Target, the MPN domain of UPF0758 protein Reut_A2732 from Cupriavidus pinatubonensis: GLDSPAAVRSYLRLTLAPLAQEVFVCLFLDTRNRMIASEELFRGTLNQTAVYPREVARRALAHNAASVIVAHNHPSGCCTPSQSDLQMTRMLARALDLIDVRLLDHFVVAGTHVHSFAEHGEL

Starting design, a 65-residue minibinder: MTEADRAVYEELFRLLKGELSKFFPDEKGDEAREFFGLVEARFNRFPKRYARRQLRLRRAVAAAN

Computed backbone of the complex, before any changes:
């Protein structure tokens, strides 16, 4: 299944890289890090920071998730996170922590490149 | 669970709602009620776990000030 870091990165690259729009997806995981659901929560511009954390939290509760991986793509081809991406991710991690849901990583997919917030110390 | 325990857990849930509300300041009534209903349902399944988490978070906030 999708229970290894390499499998998750490949899944995200294959599903997000070809998209012409920005999309924001959430992978919901159980206590054994098995994926129980994958949802696209937003499509288009990612400017609604107050809405995104609530919706991720709401869906995590609905799935009874223990942890979440989030990802989005940059159709431009540059996988460098913006300052807005960094700030939203920190806010999201804190909101999820309040409900005992761990944000495991945030991936940015651009072409063949996949940027991990966790690998860069950005969580 | 005793009535005293329930009163404590209800107070801790109110505090949890207060902290979560800081992330959603422009909430509309029905959507906010639905969201906090889901939070309450999860809290009620694991009340001791969430109570301990709320106490740790309150200590961390107090220490940062």
């Amino acid at each position: 299944g999708l229970d290894s870091p390499a499998a998750v990165r490949s899944y995200l690259r294959l599903t997000l890289a070809p998209l012409a729009q920005e999309v924001f997806v959430c992978l919901f995981l159980d206590t054994r890090n098995r994926m129980i659901a994958s949802e696209e929560l937003f499509r288009g511009t990612l400017n609604q920071t107050a809405v995104y954390p609530r919706e991720v939290a709401r869906r995590a509760l609905a799935h009874n998730a223990a942890s979440v991986i989030v990802a989005h793509n940059h159709p431009s081809g540059c996988c460098t996170p913006s300052q807005s991406d960094l700030q939203m991710t920190r806010m999201l991690a804190r909101a999820l922590d309040l409900i005992d849901v761990r944000l495991l990583d945030h991936f940015v997919v651009a072409g063949t490149h996949v940027h991990s917030f966790a690998e860069h110390g950005e969580l | 669970m005793t009535e005293a325990d329930r009163a404590v857990y209800e107070e801790l849930f109110r505090l949890l709602k207060g902290e979560l509300s800081k992330f959603f300041p422009d909430e509309k009534g029905d959507e906010a009620r639905e969201f906090f209903g889901l939070v309450e349902a999860r809290f009620n399944r694991f009340p001791k776990r969430y109570a301990r988490r709320q106490l740790r978070l309150r200590r961390a906030v107090a220490a940062a000030n």

The site is a largely helical surface where target Pro53, Ala57, Leu61, Met91, Ala95, Leu98 and Ile99 form a hydrophobic patch. Target Arg54 and Arg58 give it a basic border, and target Asp97 and Asp100 an acidic one. The binder's first helix lies against target Leu98, its second runs from the basic border across target Leu61, and its third meets the acidic border.

All structures and binding outcomes here come from computation, and none has been measured. Each candidate is compared with its parent, the best design up to that point. Residues belong to the binder unless identified as the target's.

## Positions 45 and 54

Arg45→Leu/Gln54→Tyr leaves predicted affinity about the same. On the second helix, leucine gives up the hydrogen bond from Arg45 to target Asn64. On the third, Gln54 only grazes target Leu98, and tyrosine finds no lasting partner. Elsewhere, Phe43 replaces Tyr50 against target Ile99, so gains may offset losses. The starting design remains the parent.

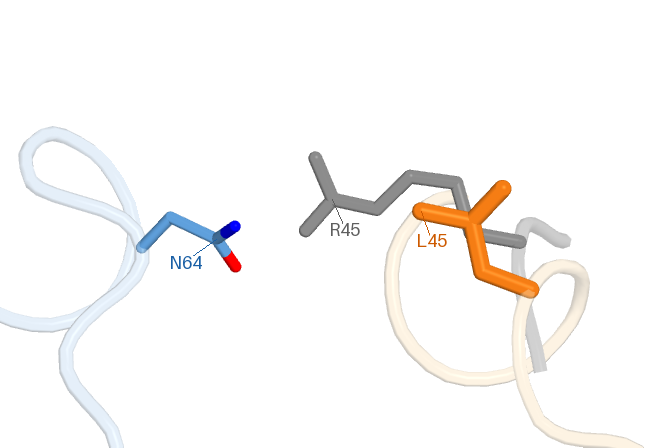
Arg45→Leu beside target Asn64, with the old side chain gray, the new one orange and the target blue. Each close-up shows one of several predicted models, with close polar atoms joined by dashes; the description keeps to bonds found in a majority of the models.

## Position 27

Glu27→Tyr makes no appreciable difference to predicted binding and is not kept. This loop residue trades a salt bridge with target Arg54 for packing against it. An aromatic ring can lie along an arginine, and the exchange appears roughly even.

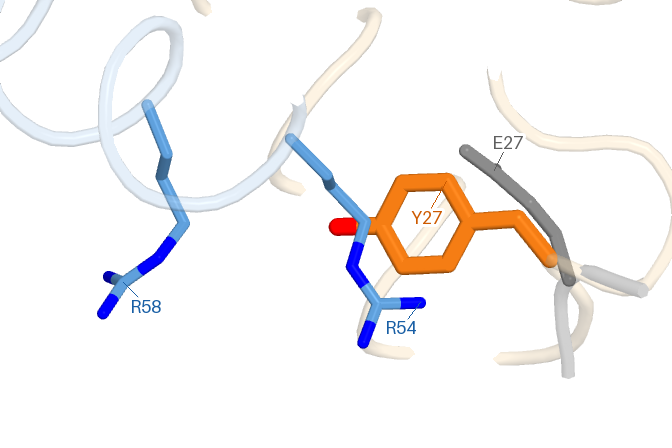
Glu27→Tyr with target Arg54 and Arg58.

## Positions 19 and 32

Glu19→Asp/Ala32→Ile is predicted to impair binding. In the parent, Glu19 on the first helix rests against target Leu98, while Ala32 on the second brushes target Arg54. Aspartate may be too short, or isoleucine too bulky, but the candidate cannot be placed reliably enough to tell.

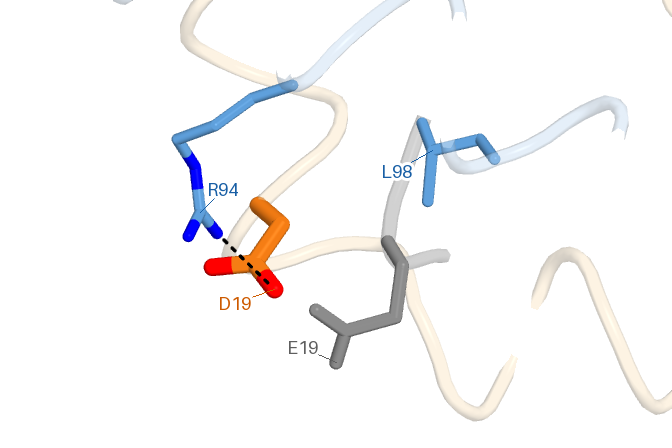
Glu19→Asp with target Arg94 and Leu98.

## Position 35

With Phe35→Trp, predicted affinity falls. Phe35 projects from the second helix to sit among target Arg54, Ala57, Arg58 and Leu61. The larger indole may not fit that space, although no dependable model of the complex is available to confirm it.

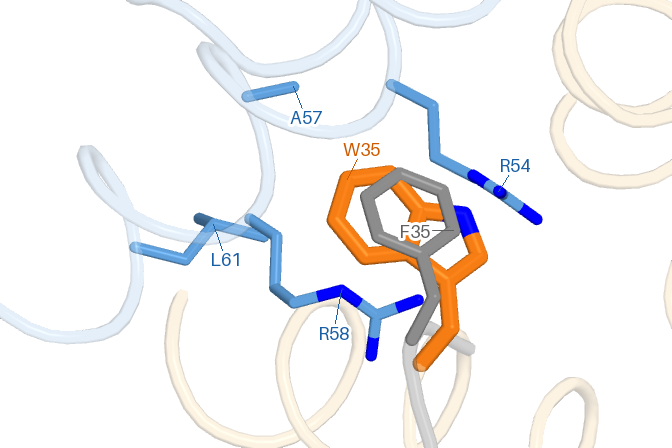
Phe35→Trp among target Arg54, Ala57, Arg58 and Leu61.

## Position 57

The Leu57→Lys candidate is predicted to bind more tightly. Leucine at this third-helix position hardly reaches target Leu98, whereas lysine forms a salt bridge with target Asp97. The likely benefit is that an underused hydrophobic side chain becomes a charge suited to the acidic border.

Nearby contacts also shift: Phe43 meets target Ile99 and Phe46 meets target Asp100, while Arg49 loses its salt bridge to that aspartate. This candidate becomes the parent.

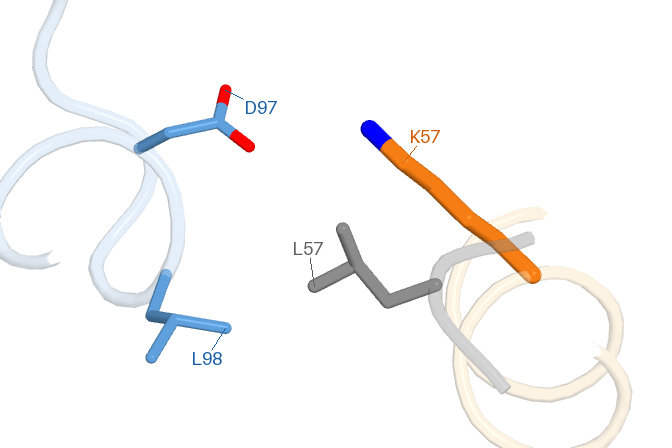
Leu57→Lys with target Asp97 and Leu98.

## Positions 20 and 46

Leu20→Trp/Phe46→His is expected to hurt binding badly. In the parent, Leu20 on the first helix contacts target Leu98 and Ile99, and Phe46 in a loop lies against target Asp100. The candidate has no convincing bound arrangement. Crowding of the hydrophobic patch by tryptophan is plausible, but cannot be separated from the effect of histidine.

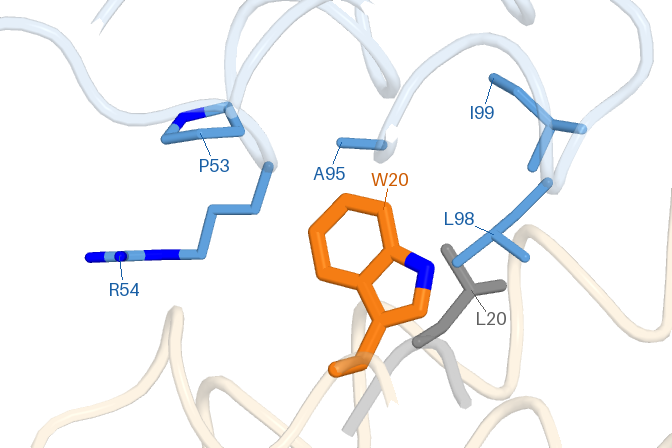
Leu20→Trp with target Pro53, Arg54, Ala95, Leu98 and Ile99.

## Positions 16 and 42

Predicted affinity falls steeply with Leu16→Ala/Arg42→Phe. Leu16 on the first helix normally covers target Leu98. Arg42 on the second lies along target Leu61 and hydrogen-bonds to the target backbone at Ala65, Ile99 and Asp100. Alanine offers less surface and phenylalanine cannot donate those bonds, so either loss could explain why the complex is no longer modelled with confidence.

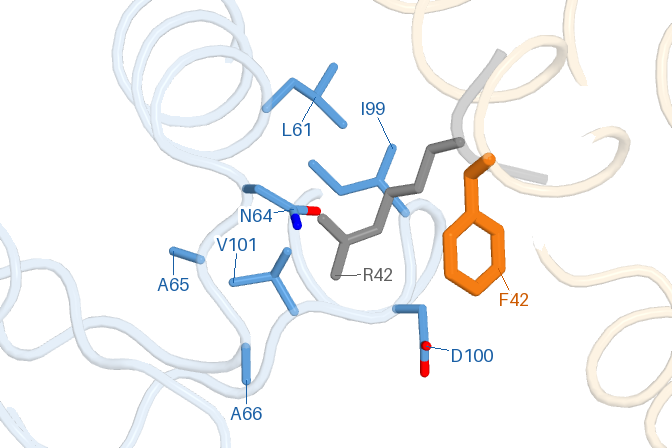
Arg42→Phe, overlaid on the parent's pose, with target Leu61, Asn64, Ala65, Ile99 and Asp100.

## Position 43

The Phe43→Glu candidate is predicted to bind far more weakly, and its placement is uncertain. The parent's ring, on the second helix, rests on target Ile99. Glutamate would bring a negative charge against that nonpolar side chain and near target Asp100, probably a poor match for both.

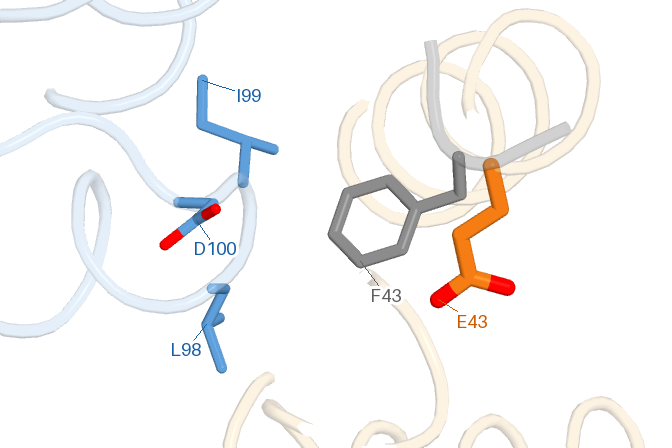
Phe43→Glu with target Leu98, Ile99 and Asp100.

## Positions 35 and 42

With Phe35→Val/Arg42→Glu, the modelled interface deteriorates severely, leaving no trustworthy geometry. Valine probably cannot span the space between target Arg54 and Leu61 as the ring does. Glutamate would face backbone carbonyls with a carboxylate, in place of arginine's hydrogen-bond donors. Either mutation could be responsible.

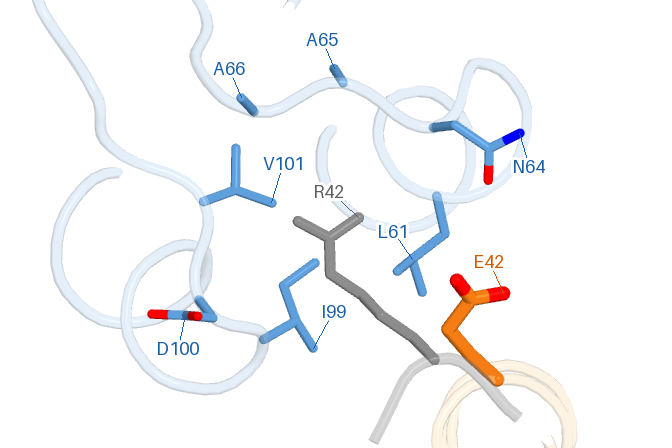
Arg42→Glu with target Leu61, Asn64, Ala65, Ile99 and Asp100.

## Positions 42 and 50

Arg42→Leu/Tyr50→Asn is predicted to impair binding greatly. Leucine retains hydrocarbon that might cover target Leu61, but its side chain cannot bond to the target backbone. Asparagine shortens a third-helix residue that touches and hydrogen-bonds to target Asp100. No reliable complex emerges, and although other candidates lacking Arg42 also fare poorly, each carries a second mutation.

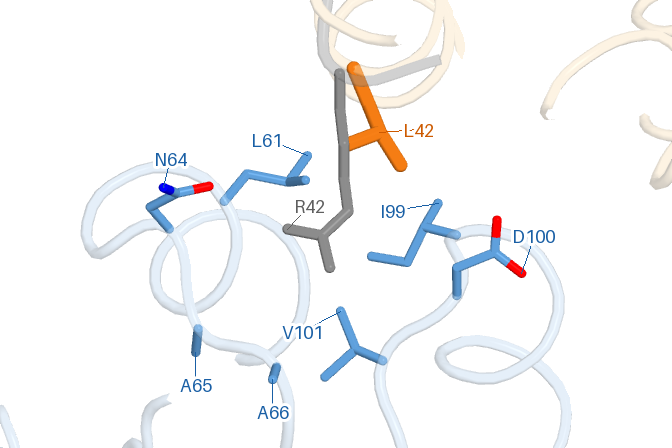
Arg42→Leu with target Leu61, Asn64, Ala65, Ile99 and Asp100.

## Positions 23 and 27

With Phe23→Ile/Glu27→Leu, predicted affinity rises sharply. At the end of the first helix, isoleucine keeps the contacts with target Met91, Arg94 and Ala95 but releases target Leu98. In the following loop, Glu27 only skims target Arg54 in this parent, whereas leucine settles against it.

Leu20 and Phe24 now reach target Ala95, and binder Arg58 gains a salt bridge with target Asp97. A smaller residue at 23 may let its neighbors approach while leucine covers the arginine's aliphatic stem, though their shares are unresolved. Both mutations are carried forward.

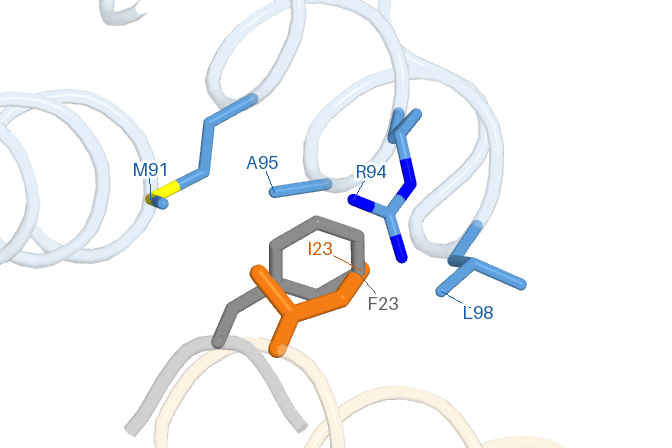
Phe23→Ile with target Met91, Arg94, Ala95 and Leu98.

## Positions 46 and 50

Phe46→Leu/Tyr50→Gln is expected neither to help nor to hurt. Both aromatic residues contact target Asp100 in the parent, while leucine scarcely reaches it and glutamine makes no persistent contact. These rings therefore seem dispensable. The parent is retained.

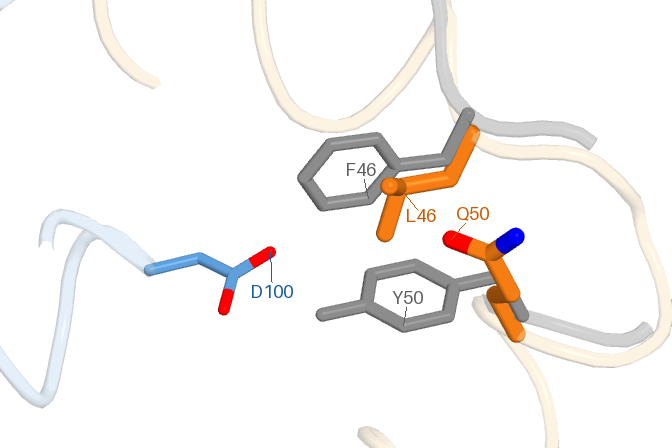
Phe46→Leu/Tyr50→Gln around target Asp100.

## Positions 16 and 20

The Leu16→Lys/Leu20→Val candidate is predicted to bind much more weakly. Lysine exchanges packing against target Leu98 for a hydrogen bond to its backbone. Valine still touches target Leu98 but loses target Ala95 and Ile99, and Ile23 also parts from that alanine. The new polar bond apparently cannot repay the thinner hydrophobic cover.

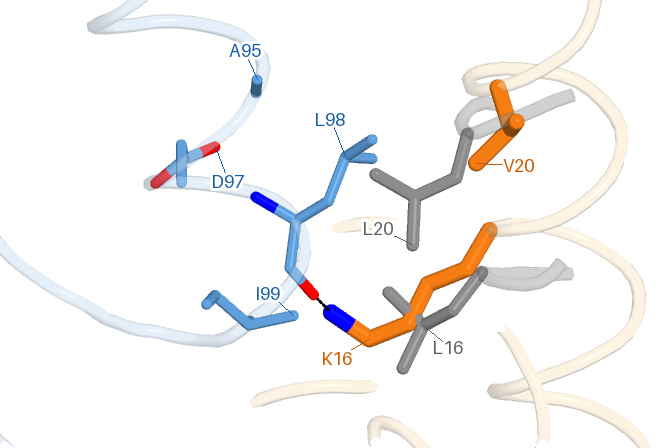
Leu16→Lys/Leu20→Val with target Ala95, Asp97, Leu98 and Ile99.

## Positions 50 and 58

Tyr50→Gln/Arg58→Val is predicted to improve binding. Position 50 loses its contacts with target Asp100. Valine, farther along the third helix, keeps the packing against target Leu98 but surrenders arginine's salt bridge and backbone hydrogen bond with target Asp97.

The gains appear at unchanged Gln54, which now hydrogen-bonds to the backbone of target Asp97 and Leu98 and lies against target Asp100. Smaller neighbors on either side may give it room to engage. Both mutations enter the parent.

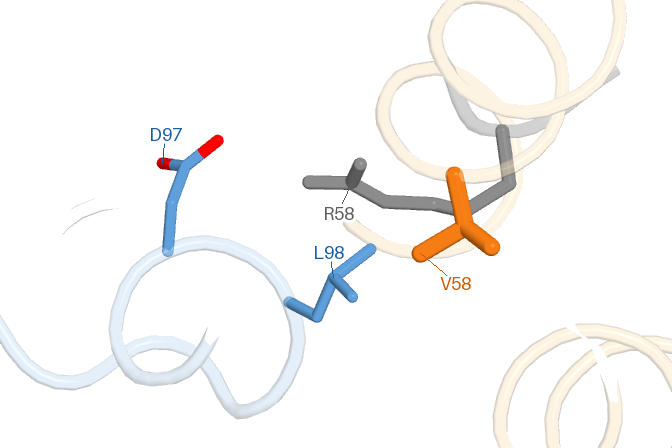
Arg58→Val with target Asp97 and Leu98.

## Position 57 again

Lys57→Arg leaves predicted binding essentially level, so lysine stays. Lysine lies against target Asp97 and pairs with both it and target Asp100, while arginine keeps only the salt bridge to target Asp97. A positive charge near that residue seems to matter more than its shape.

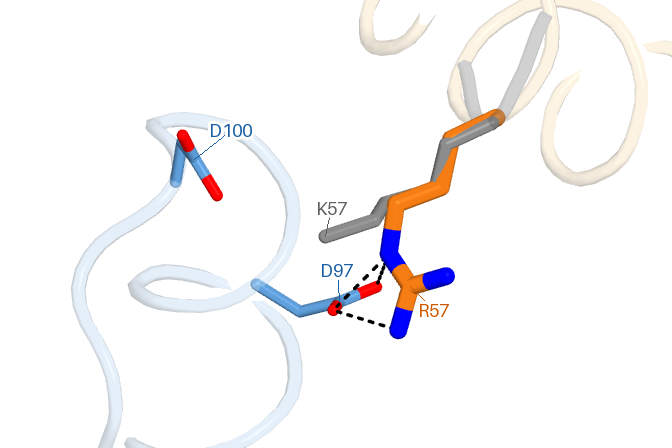
Lys57→Arg with target Asp97 and Asp100.

## Position 45

With Arg45→Asn, predicted affinity holds steady and the parent is unchanged. The hydrogen bond to target Asn64 disappears without replacement. As the earlier leucine at this position also suggests, that bond probably contributes little.

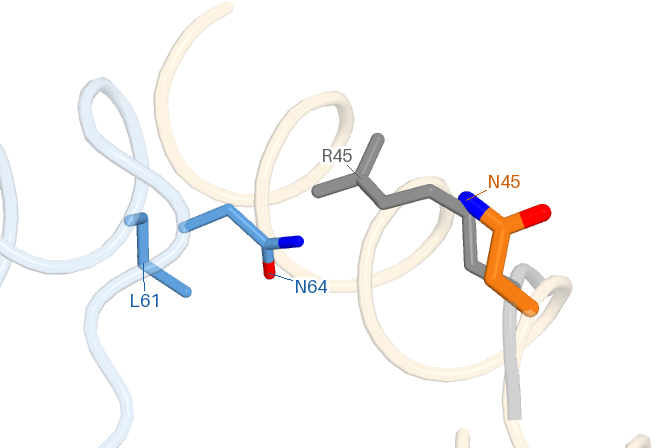
Arg45→Asn with target Leu61 and Asn64.

## Positions 27 and 35

Leu27→Gln/Phe35→Asp makes the modelled interface deteriorate markedly. Glutamine preserves packing against target Arg54. Aspartate forms a salt bridge with target Arg58 but abandons the ring's contacts with target Ala57 and Leu61. Charge pairing seems a poor substitute for that nonpolar cover, although the more polar residue at 27 may also cost something.

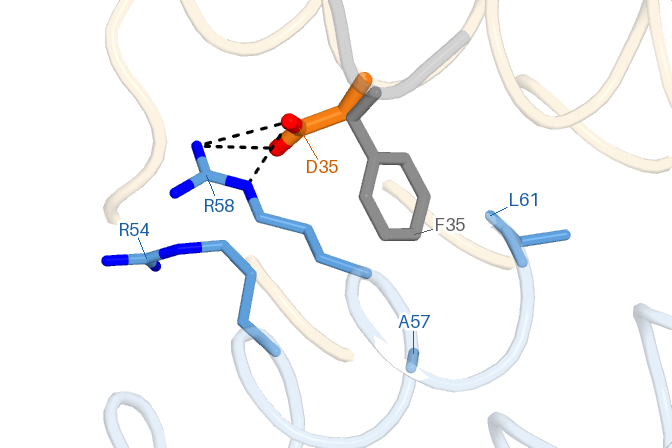
Phe35→Asp among target Arg54, Ala57, Arg58 and Leu61.

## Positions 24 and 42

Phe24→Met/Arg42→Asn is expected to hurt binding. In the loop, methionine holds on to target Pro53 and Arg54 but loses target Ala95. Asparagine still touches target Leu61, yet makes none of arginine's hydrogen bonds to target Asn64 or the target backbone, presumably for lack of reach. Phe35 and Val39 also leave target Leu61, so the losses extend beyond the mutated pair.

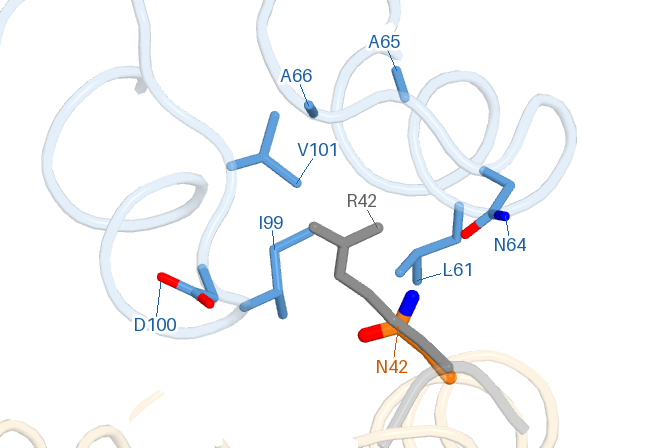
Arg42→Asn with target Leu61, Asn64, Ala65, Ile99 and Asp100.

## Position 58

The Val58→Met candidate is predicted to bind about as well as its parent and is not adopted. Both side chains rest on target Leu98. Lys57 gains a hydrogen bond to the backbone of target Asp97 as Gln54 loses one, and the extra length appears to bring no net benefit.

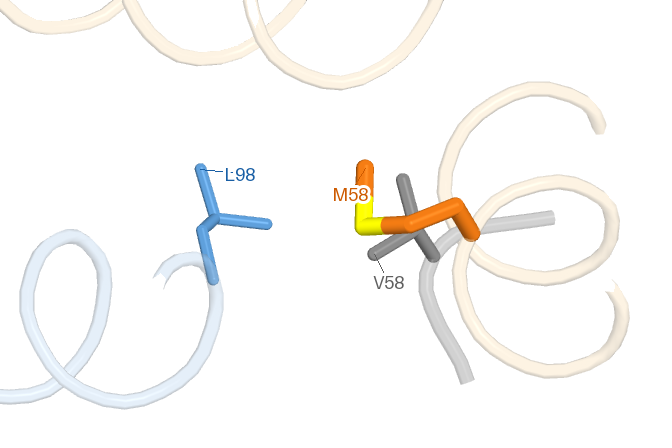
Val58→Met with target Leu98.

## The resulting design

The best design overall carries Phe23→Ile/Glu27→Leu/Tyr50→Gln/Leu57→Lys/Arg58→Val and is predicted to bind far more tightly than the starting design.

Its sequence: MTEADRAVYEELFRLLKGELSKIFPDLKGDEAREFFGLVEARFNRFPKRQARRQLRKVRAVAAAN

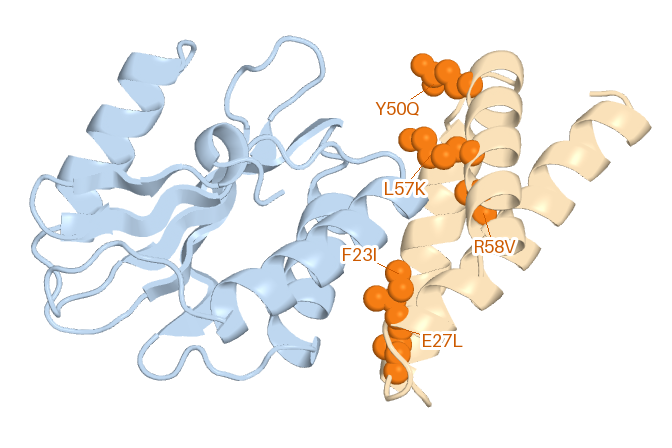
The whole final complex, with the target pale blue, the binder pale orange and side chains that differ from the start as orange spheres.

The predictions favor well-fitted hydrophobic cover of the central patch: Leu16 and Leu20 on target Leu98, Phe24 on target Pro53 and Ala95, Phe35 on target Ala57 and Leu61, and Phe43 on target Ile99. Medium-sized aliphatic residues at 23 and 27 are favored as a pair, against target Met91 and Arg54 respectively.

Around that core, the predictions favor a long hydrogen-bond donor, arginine, at 42 and a positive charge at 57 facing target Asp97. Gln54 engages the target backbone when smaller residues occupy 50 and 58, and either valine or methionine serves at 58. Positions 45, 46 and 50 appear comparatively tolerant.

The changes to avoid, by these predictions, are an acid at 43 and a larger ring at 35. Paired mutations also argue, less directly, against replacing Arg42, shrinking or charging Leu16 or Phe35, and changing the size of Leu20. A new salt bridge or hydrogen bond is not expected to compensate for uncovering the hydrophobic patch.